# Designing a minibinder against a MarR family regulator

The target was a DNA-binding MarR family transcriptional regulator from Betaproteobacteria.

Target sequence: MQQETGKPIPVDRPAPAREAAPDEERFVDSYLAFLLAQASSRISHEFHREVNDAGLSVTEWRVLASLEGSEGESVGVLSQLTLTKQPTLSKVLQRMEAEGLVSRARVRADRRQTVVQITPKGHRLTDALRERASRHQEAVLEPFGRRKGELLLRMLRQLLALHPAQPPSEGSDGDGTVFPSA

Starting binder sequence: MSEEDRKALQRIALMALANRYYREYRKGKISKEELKEYYEALKEASKEYGDDFFEEAIEDFLE

Computed backbone of the complex, before any changes:
């Protein structure tokens, strides 16, 4: 069910007032999914200059970050982790392989599975950006203070645990099987 | 198993090992010098299959 359609009452309902503002309340001001999407977009945008200064697109950064700590992932899993559709992701991976940031290895006897792995060069670039990302996150959270910032992160991780990612389709990584790129 | 599959499986395994050693280094569990020694061993192992991509991928860590 699409969140933008189909709700029986999509109109502005009175939301809980945050302040005694006369006409301020809008549905989206208290709608969790909208708040999360907007916060993510704005916070990430502030960091994009540093990503671009490192010579990466945002998608390439997400690929490297998703592969960090992993022994390899399928294109299908990466598509979910990076929020990037597989045709676009395949083009990005080809470029990243040409730059030596990732490795793709195809095992034809094993269901033509293509395994994507970060390389040591990719790790080094990820480490450089991770330090900058940590400083940016500290700046984002500073107005809340340390306790509230830590609580926010814990609540977001708990929220994700309560809403696990769905596998793309039958035969996806949910069954332990990855979709081959070919 | 074809020779292409053997080379692919070797690269997957060697890259996974390189990544495990890198993570240990980042965690401070092994030194930069120890990481370099592990990468030299992986480079030697990769020569059996002539994997130029793998050797280039770790080259910056060998001095």
């Amino acid at each position: 069910m699409q969140q933008e359609t189909g709700k029986p009452i999509p109109v502005d309902r009175p939301a809980p007032a945050r302040e005694a503002a006369p006409d301020e309340e809008r549905f989206v001001d208290s709608y969790l999914a909208f708040l999360l999407a907007q916060a993510s977009s704005r916070i990430s945008h502030e960091f994009h200059r540093e990503v671009n200064d490192a010579g990466l697109s945002v998608t390439e950064w997400r690929v490297l970050a998703s592969l960090e700590g992993s022994e390899g992932e399928s294109v299908g899993v990466l598509s979910q982790l990076t929020l990037t559709k597989q045709p676009t992701l395949s083009k990005v991976l080809q470029r990243m392989e040409a730059e030596g940031l990732v490795s793709r290895a195809r095992v034809r006897a094993d269901r033509r599975q293509t395994v994507v792995q970060i390389t040591p060069k990719g790790h080094r670039l990820t480490d450089a950006l991770r330090e900058r990302a940590s400083r940016h996150q500290e700046a984002v959270l500073e107005p809340f203070g340390r306790r509230k910032g830590e609580l926010l992160l814990r609540m977001l991780r708990q929220l994700l645990a309560l809403h696990p990612a769905q596998p793309p389709s039958e035969g996806s990584d949910g069954d332990g099987t990855v979709f081959p790129s070919a | 198993m074809s020779e292409e599959d053997r080379k692919a499986l070797q690269r997957i395994a060697l890259m996974a090992l390189a990544n495990r050693y890198y993570r240990e280094y980042r965690k401070g569990k092994i030194s930069k010098e120890e990481l370099k020694e592990y990468y030299e061993a992986l480079k030697e192992a990769s020569k059996e299959y002539g994997d130029d991509f793998f050797e280039e991928a770790i080259e910056d860590f060998l001095e």

All structures and binding outcomes here were computed predictions, not laboratory measurements.

## Trial 1

The binder received A8V, R20F, F53W and A57E. A8 had grazed the target's A105 to V107, R20 had paired with its E71, F53 had covered its E97, G100, S103 and T119, and A57 had also met T119. With these substitutions applied, predicted binding went sharply down, and the starting design remained the parent.

No reliable bound arrangement emerged. The larger side chains at 53 and 57 may have crowded the target around T119.

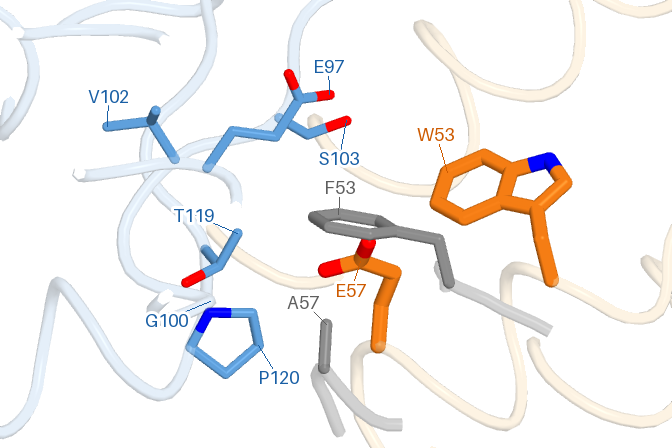
F53W and A57E near target E97, G100, S103 and T119, with old side chains gray, new ones orange and target residues blue. In every panel, a dashed line is a polar contact in that particular model; the description keeps to bonds found in a majority of the models.

## Trial 2

The substitutions were N19F, R26K, I58V and F61I. Binder N19 had hydrogen-bonded to the backbone of target I118, R26 had formed salt bridges with target E68 and D127, and I58 and F61 had rested against target P120. The predicted outcome for binding was a steep decline.

The variant could not be placed confidently. Phenylalanine cannot reproduce an amide's hydrogen bond, and the smaller residues at 58 and 61 may have left gaps.

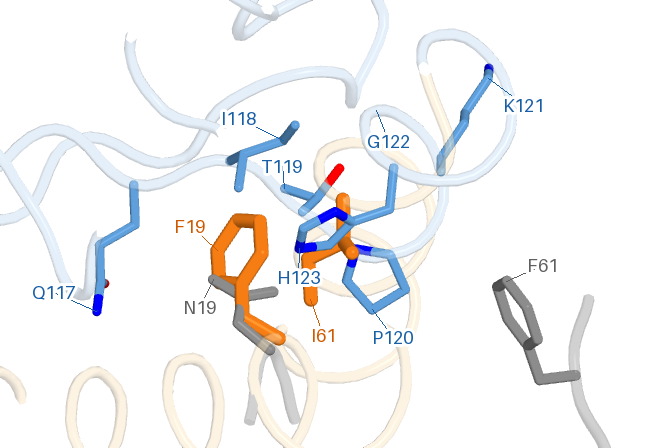
N19F and F61I, overlaid on the parent's pose, near target I118, P120 and H123.

## Trial 3

This trial combined A8S, I12P, R26E and D60E. Binder I12, a turn beyond A8, had nestled against target A105, V115 and Q117, while R26 had paired with target E68 and D127, and D60 with target R124. The modelled hold on the target became much looser.

No dependable pose remained. Proline lacks the backbone NH that a helix needs, so I12P plausibly distorted helix 1.

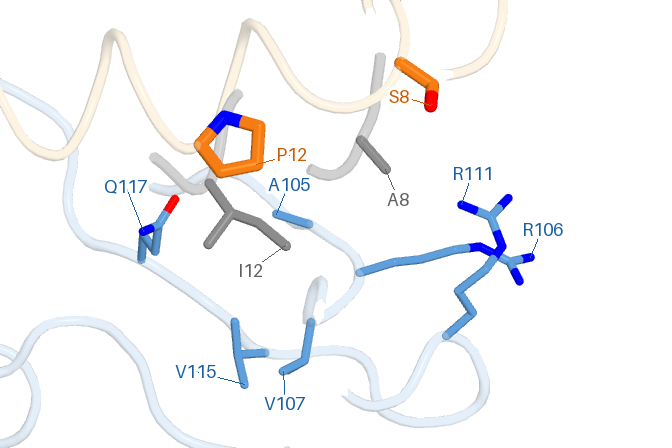
I12P and A8S near target A105, V107, V115 and Q117.

## Trial 4

Next came E4M, D5N, R23Q and Y39H. Binder E4 had formed a salt bridge with target R108, and D5 had hydrogen-bonded to the target backbone at R108 and A109. Binder R23 and Y39 had touched target G69 and P120, respectively. The predicted complex appeared far less stable than the parent's.

Its geometry was uncertain. Removing both negative charges may have released the start of helix 1 from the target's R108 loop.

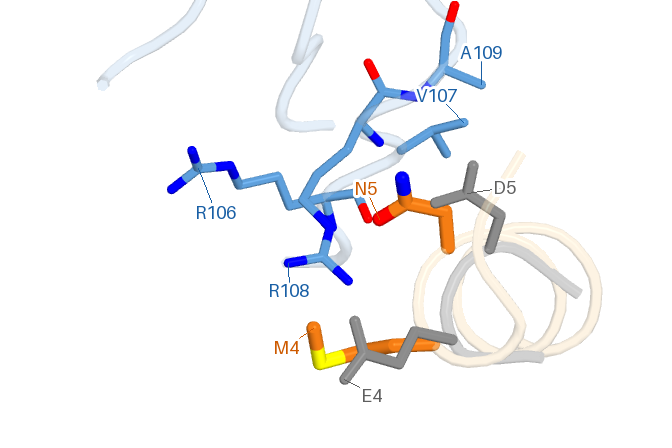
D5N and E4M, overlaid on the parent's pose, near target V107, R108 and A109.

## Trial 5

The binder took E4K, A8I, R11E and Y39M. E4 had paired with target R108 and Y39 had met target P120, while A8 and R11 had only brushed the target strand spanning S103 to V107. Once these were applied, computed binding fell a long way.

There was no trustworthy pose to inspect. The charge reversals could have caused repulsion, with binder K4 facing target R108 and binder E11 near target E97.

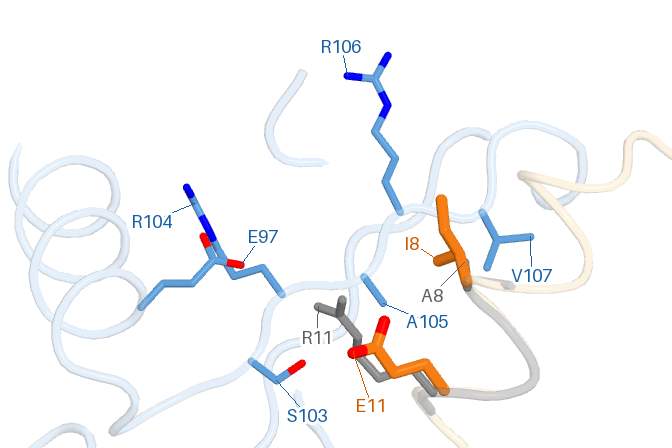
R11E and A8I, overlaid on the parent's pose, near target E97, R104 and A105.

## Trial 6

Here the substitutions were D5N, R20V, Y22F and I58F. Binder D5 had held the target's R108 loop, R20 its E71, and I58 its P120. Binder Y22 had lain against target H123 and hydrogen-bonded to target D127. The result was a large decline in predicted binding.

New contacts could not be assigned. Neutral asparagine may have held the loop backbone less well than aspartate, though its effect was not isolated.

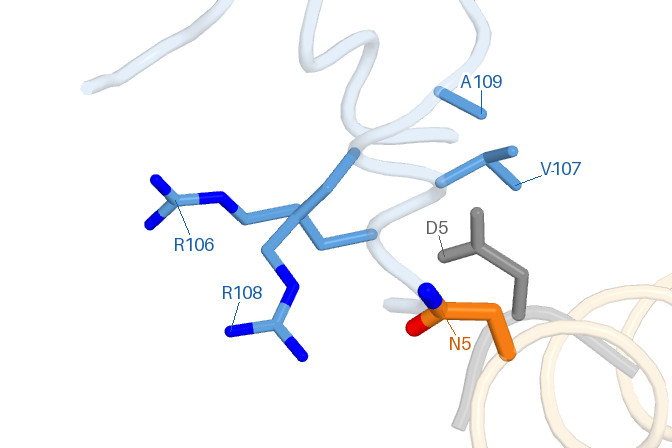
D5N, overlaid on the parent's pose, near target V107, R108 and A109.

## Trial 7

This variant carried D5V, A8P, Y22F and Y39R. Binder D5 and A8 had sat by target V107, Y22 by target H123 and D127, and Y39 by target P120. Its predicted grip was far looser.

The binder found no convincing position. Valine cannot make aspartate's side-chain hydrogen bonds, proline probably strained helix 1, and arginine may have suited the nonpolar ring of target P120 poorly.

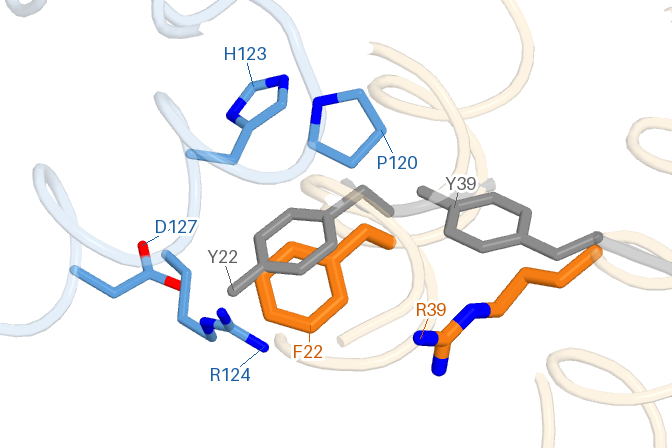
Y22F and Y39R, overlaid on the parent's pose, near target P120, H123 and D127.

## Trial 8

The binder received A16K, F53Q, A57G and D60E. A16 had scarcely reached target E71 and Q117, F53 and A57 had both leaned on target T119, and D60 had paired with target R124. The predicted complex appeared far more stable, and this variant became the parent.

Binder K16 now formed a salt bridge with target E71, taking over from R20. Binder G57 made a backbone-to-backbone hydrogen bond with target K121, and E60 kept the bridge to target R124 while also packing against it. Q53 had no persistent target contact. Elsewhere, binder R11 gained a hydrogen bond to the backbone of target R104, and Y22 gained packing against target P120 and R124.

Removing bulk at 53 and 57 may have let helix 3 settle close enough for the backbones to bond, although no substitution could be credited alone.

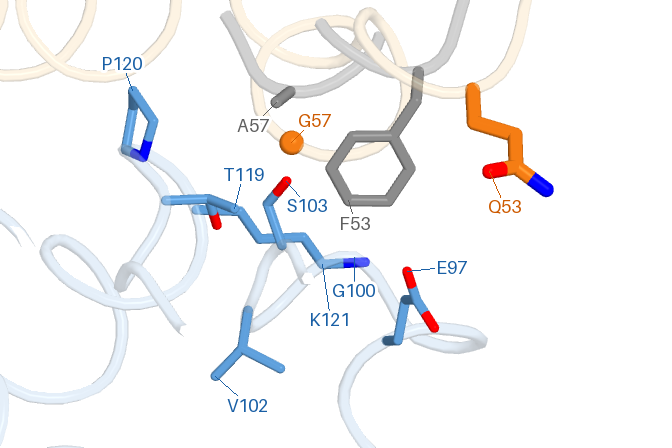
F53Q and A57G near target E97, G100, T119 and K121.

## Trial 9

R26T, Y39F, E44K and E56R were made on the new parent. Binder R26 had paired with target D127, Y39 had touched target P120, and E56 had grazed target G100 and K121. E44 had made no lasting contact. With these applied, predicted binding went up, and all four substitutions were carried forward.

Binder R56 packed against target A98, F39 kept the contact with target P120, and F61 gained one with target K121. Binder T26 hardly reached target D127, so that salt bridge seemed dispensable. Reversing the charge at 56 may have suited nearby target E97, though no salt bridge appeared between them.

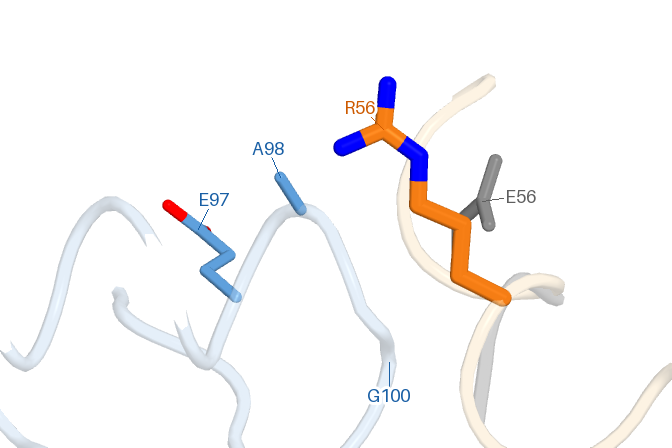
E56R near target E97, A98 and G100.

## Trial 10

The substitutions were E4R, N19Y, Y22R and R23Y. Binder E4 had paired with target R108, N19 had bonded to target I118, Y22 had covered target P120, H123 and R124, and R23 had skimmed target G69 and H123. The predicted outcome was a severe decline in binding.

No credible pose resulted. The new arginines may have been repelled by target R108 and R124, and tyrosine was probably too large for position 19.

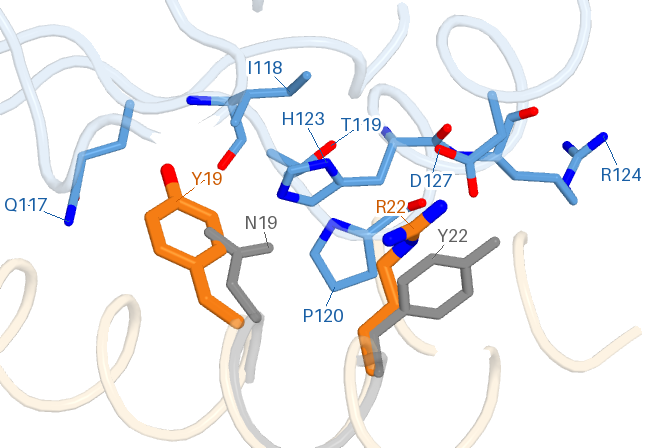
N19Y and Y22R, overlaid on the parent's pose, near target I118, H123 and R124.

## Trial 11

This trial combined R11V, K16E, R20Q and F61Y. Binder R11 and K16 had formed salt bridges with target E97 and E71, respectively. R20 had lightly touched target E71, and F61 had covered target P120, K121 and R124. The computed hold loosened greatly.

The bound arrangement was unresolved. Neither salt bridge could survive these substitutions, and binder E16 would be expected to repel target E71.

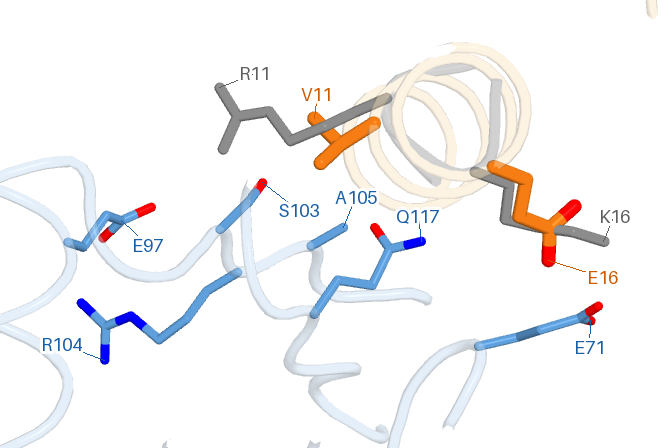
R11V and K16E, overlaid on the parent's pose, near target E71, E97 and R104.

## Trial 12

Next came M15I, R20K, T26E and G57A. Binder M15 had lain across target Q117 and T119, and G57 had bonded to the backbone of target K121. Binder R20 and T26 had only brushed target E71 and D127, respectively. The modelled complex appeared much less stable than the parent's.

Its pose was unreliable. Branched isoleucine may have fitted worse than flexible methionine. Alanine at 57 had allowed docking in the starting design, but may have hindered the backbone bond seen with glycine.

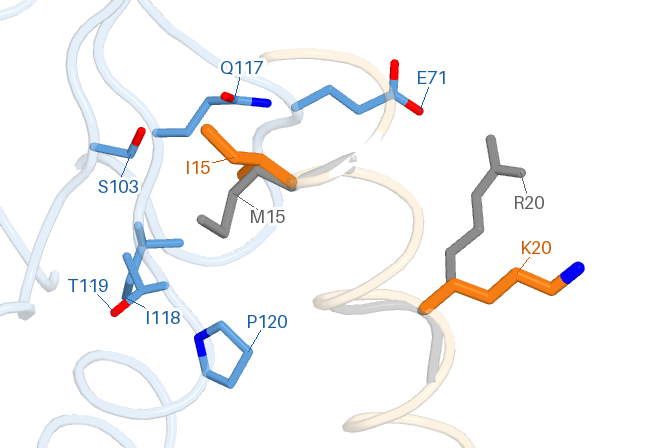
M15I and R20K, overlaid on the parent's pose, near target E71, Q117 and T119.

## Trial 13

The binder took Q10R, R11H, Y38K and E40R. Of the old residues, only R11 had steadily engaged the target, at E97 and the backbone of R104. With these applied, predicted binding dropped steeply.

Binder H11 hydrogen-bonded to target S103 instead. Binder A8 lost its packing against target A105, as did A18 and Y22 against target P120, although N19 and F61 gained hydrogen bonds. Histidine, shorter and mostly neutral, probably could not replace arginine. The other substitutions added positive charge and may have acted indirectly.

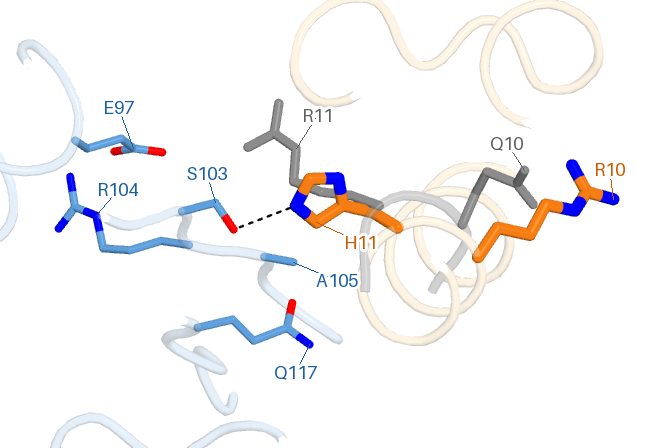
R11H and Q10R near target E97, S103 and R104.

## Trial 14

Here the substitutions were A8G, K16H, Y22A and R56E. Binder A8 had touched the target's A105, K16 its E71, Y22 its P120, H123 and R124, and R56 its A98. The outcome was a large predicted loss of binding.

Binder H16 touched target E71 without a salt bridge, A22 retained only target P120, and G8 and E56 made only glancing contact. Binder E4 lost its bridge to target R108, and E60 switched from target R124 to K121. Reduced packing and weaker charge pairing probably both contributed.

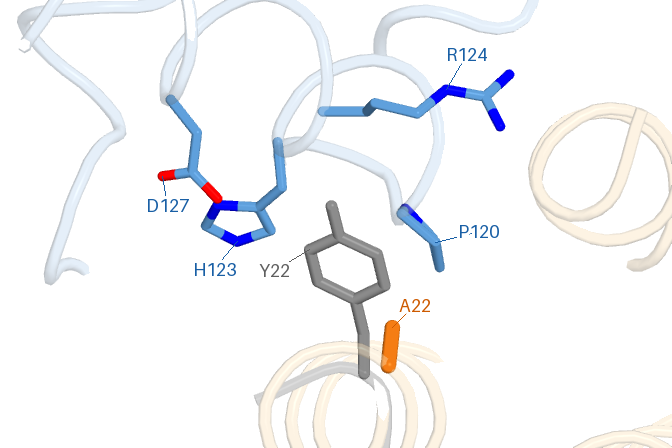
Y22A near target P120, H123, R124 and D127.

## Trial 15

This variant carried R11E, A18Y, N19Y and R56E. Binder R11 had paired with the target's E97, A18 had met its P120, N19 its I118 and H123, and R56 its A98. The expected hold on the target was far looser.

No pose could be trusted. Adjacent tyrosines may have overfilled a close-fitting part of the interface, while both glutamates brought negative charge toward target E97.

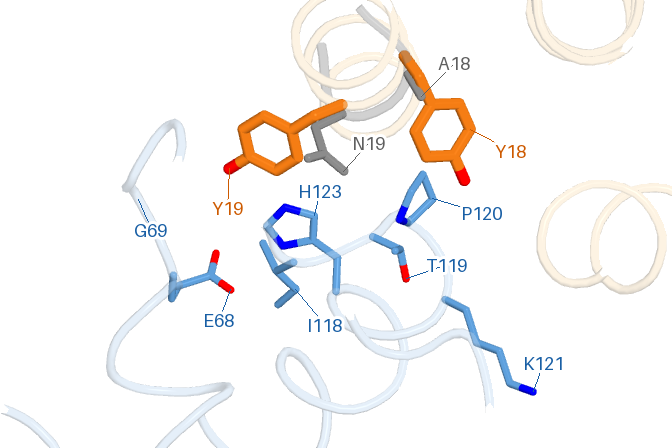
N19Y and A18Y, overlaid on the parent's pose, near target I118, P120 and H123.

## Trial 16

The binder received A8S, A18F, N19L and R23S. A8 and A18 had rested on target A105 and P120, respectively, N19 had bonded to target I118, and R23 had grazed target G69 and H123. The predicted complex appeared far less stable than the parent's.

Its placement was uncertain. Leucine is near asparagine in size but has no polar group, so position 19 may need hydrogen bonding as well as fit. Crowding by binder F18 was an equally plausible cause.

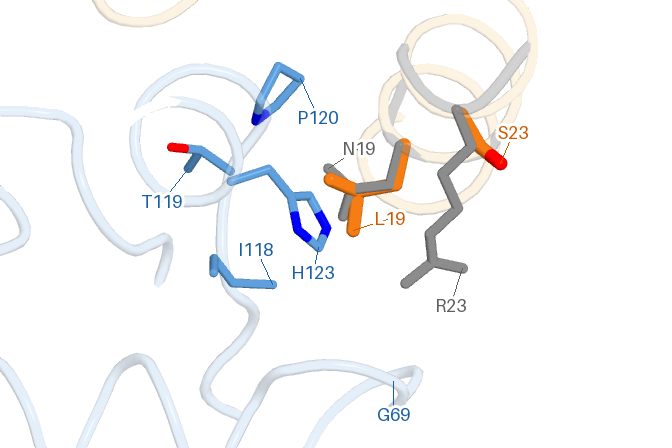
N19L and R23S, overlaid on the parent's pose, near target G69, I118 and H123.

## Trial 17

The substitutions were R11L, M15S, G57Q and F61D. Binder R11 had engaged the target's E97 and R104, M15 its Q117 and T119, G57 its K121, and F61 its P120, K121 and R124. With these applied, computed binding went far down.

No reliable contacts could be read. Serine and aspartate probably sacrificed nonpolar packing, while leucine offered no charge to pair with target E97.

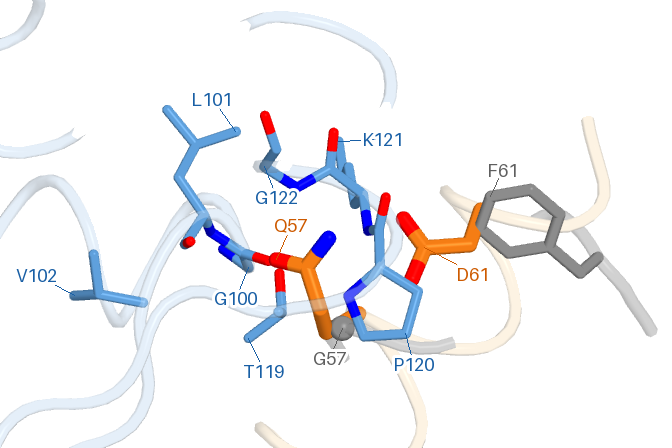
F61D and G57Q, overlaid on the parent's pose, near target T119, P120 and K121.

## What the target wants from a binder

The best design came from trial 9 and was predicted to bind far better than the start. It carried A16K, R26T, Y39F, E44K, F53Q, E56R, A57G and D60E.

Final binder sequence: MSEEDRKALQRIALMKLANRYYREYTKGKISKEELKEYFEALKKASKEYGDDQFERGIEEFLE

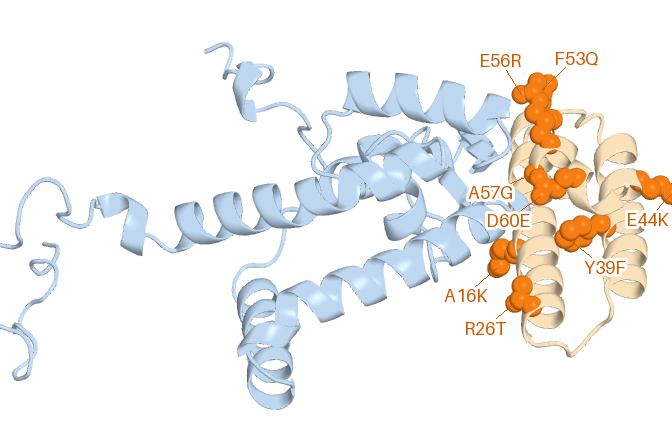
The final complex, with the target pale blue, the binder pale orange and side chains that differ from the start as orange spheres.

Because substitutions came in groups, the preferences at single positions are inferences. The predictions favored nonpolar packing around target P120, supplied by a small binder A18, aliphatic I58 and aromatic Y22, F39 and F61. Along the target's strands, they favored a small A8 and hydrophobic I12 and M15.

They also favored matched charges: positive binder R11 and K16 opposite target E97 and E71, and negative binder E4 and E60 opposite target R108 and R124. Hydrogen bonds to the target's backbone came from binder D5, R11, N19 and G57. The packing of binder F53 and the salt bridges of R20 and R26 could be given up.

The predictions argued against proline in helix 1, bulky residues at binder positions 18, 19 and 57, loss of the rings at 22, 39 and 61, and removal or reversal of the charges at 4, 5, 11 and 16.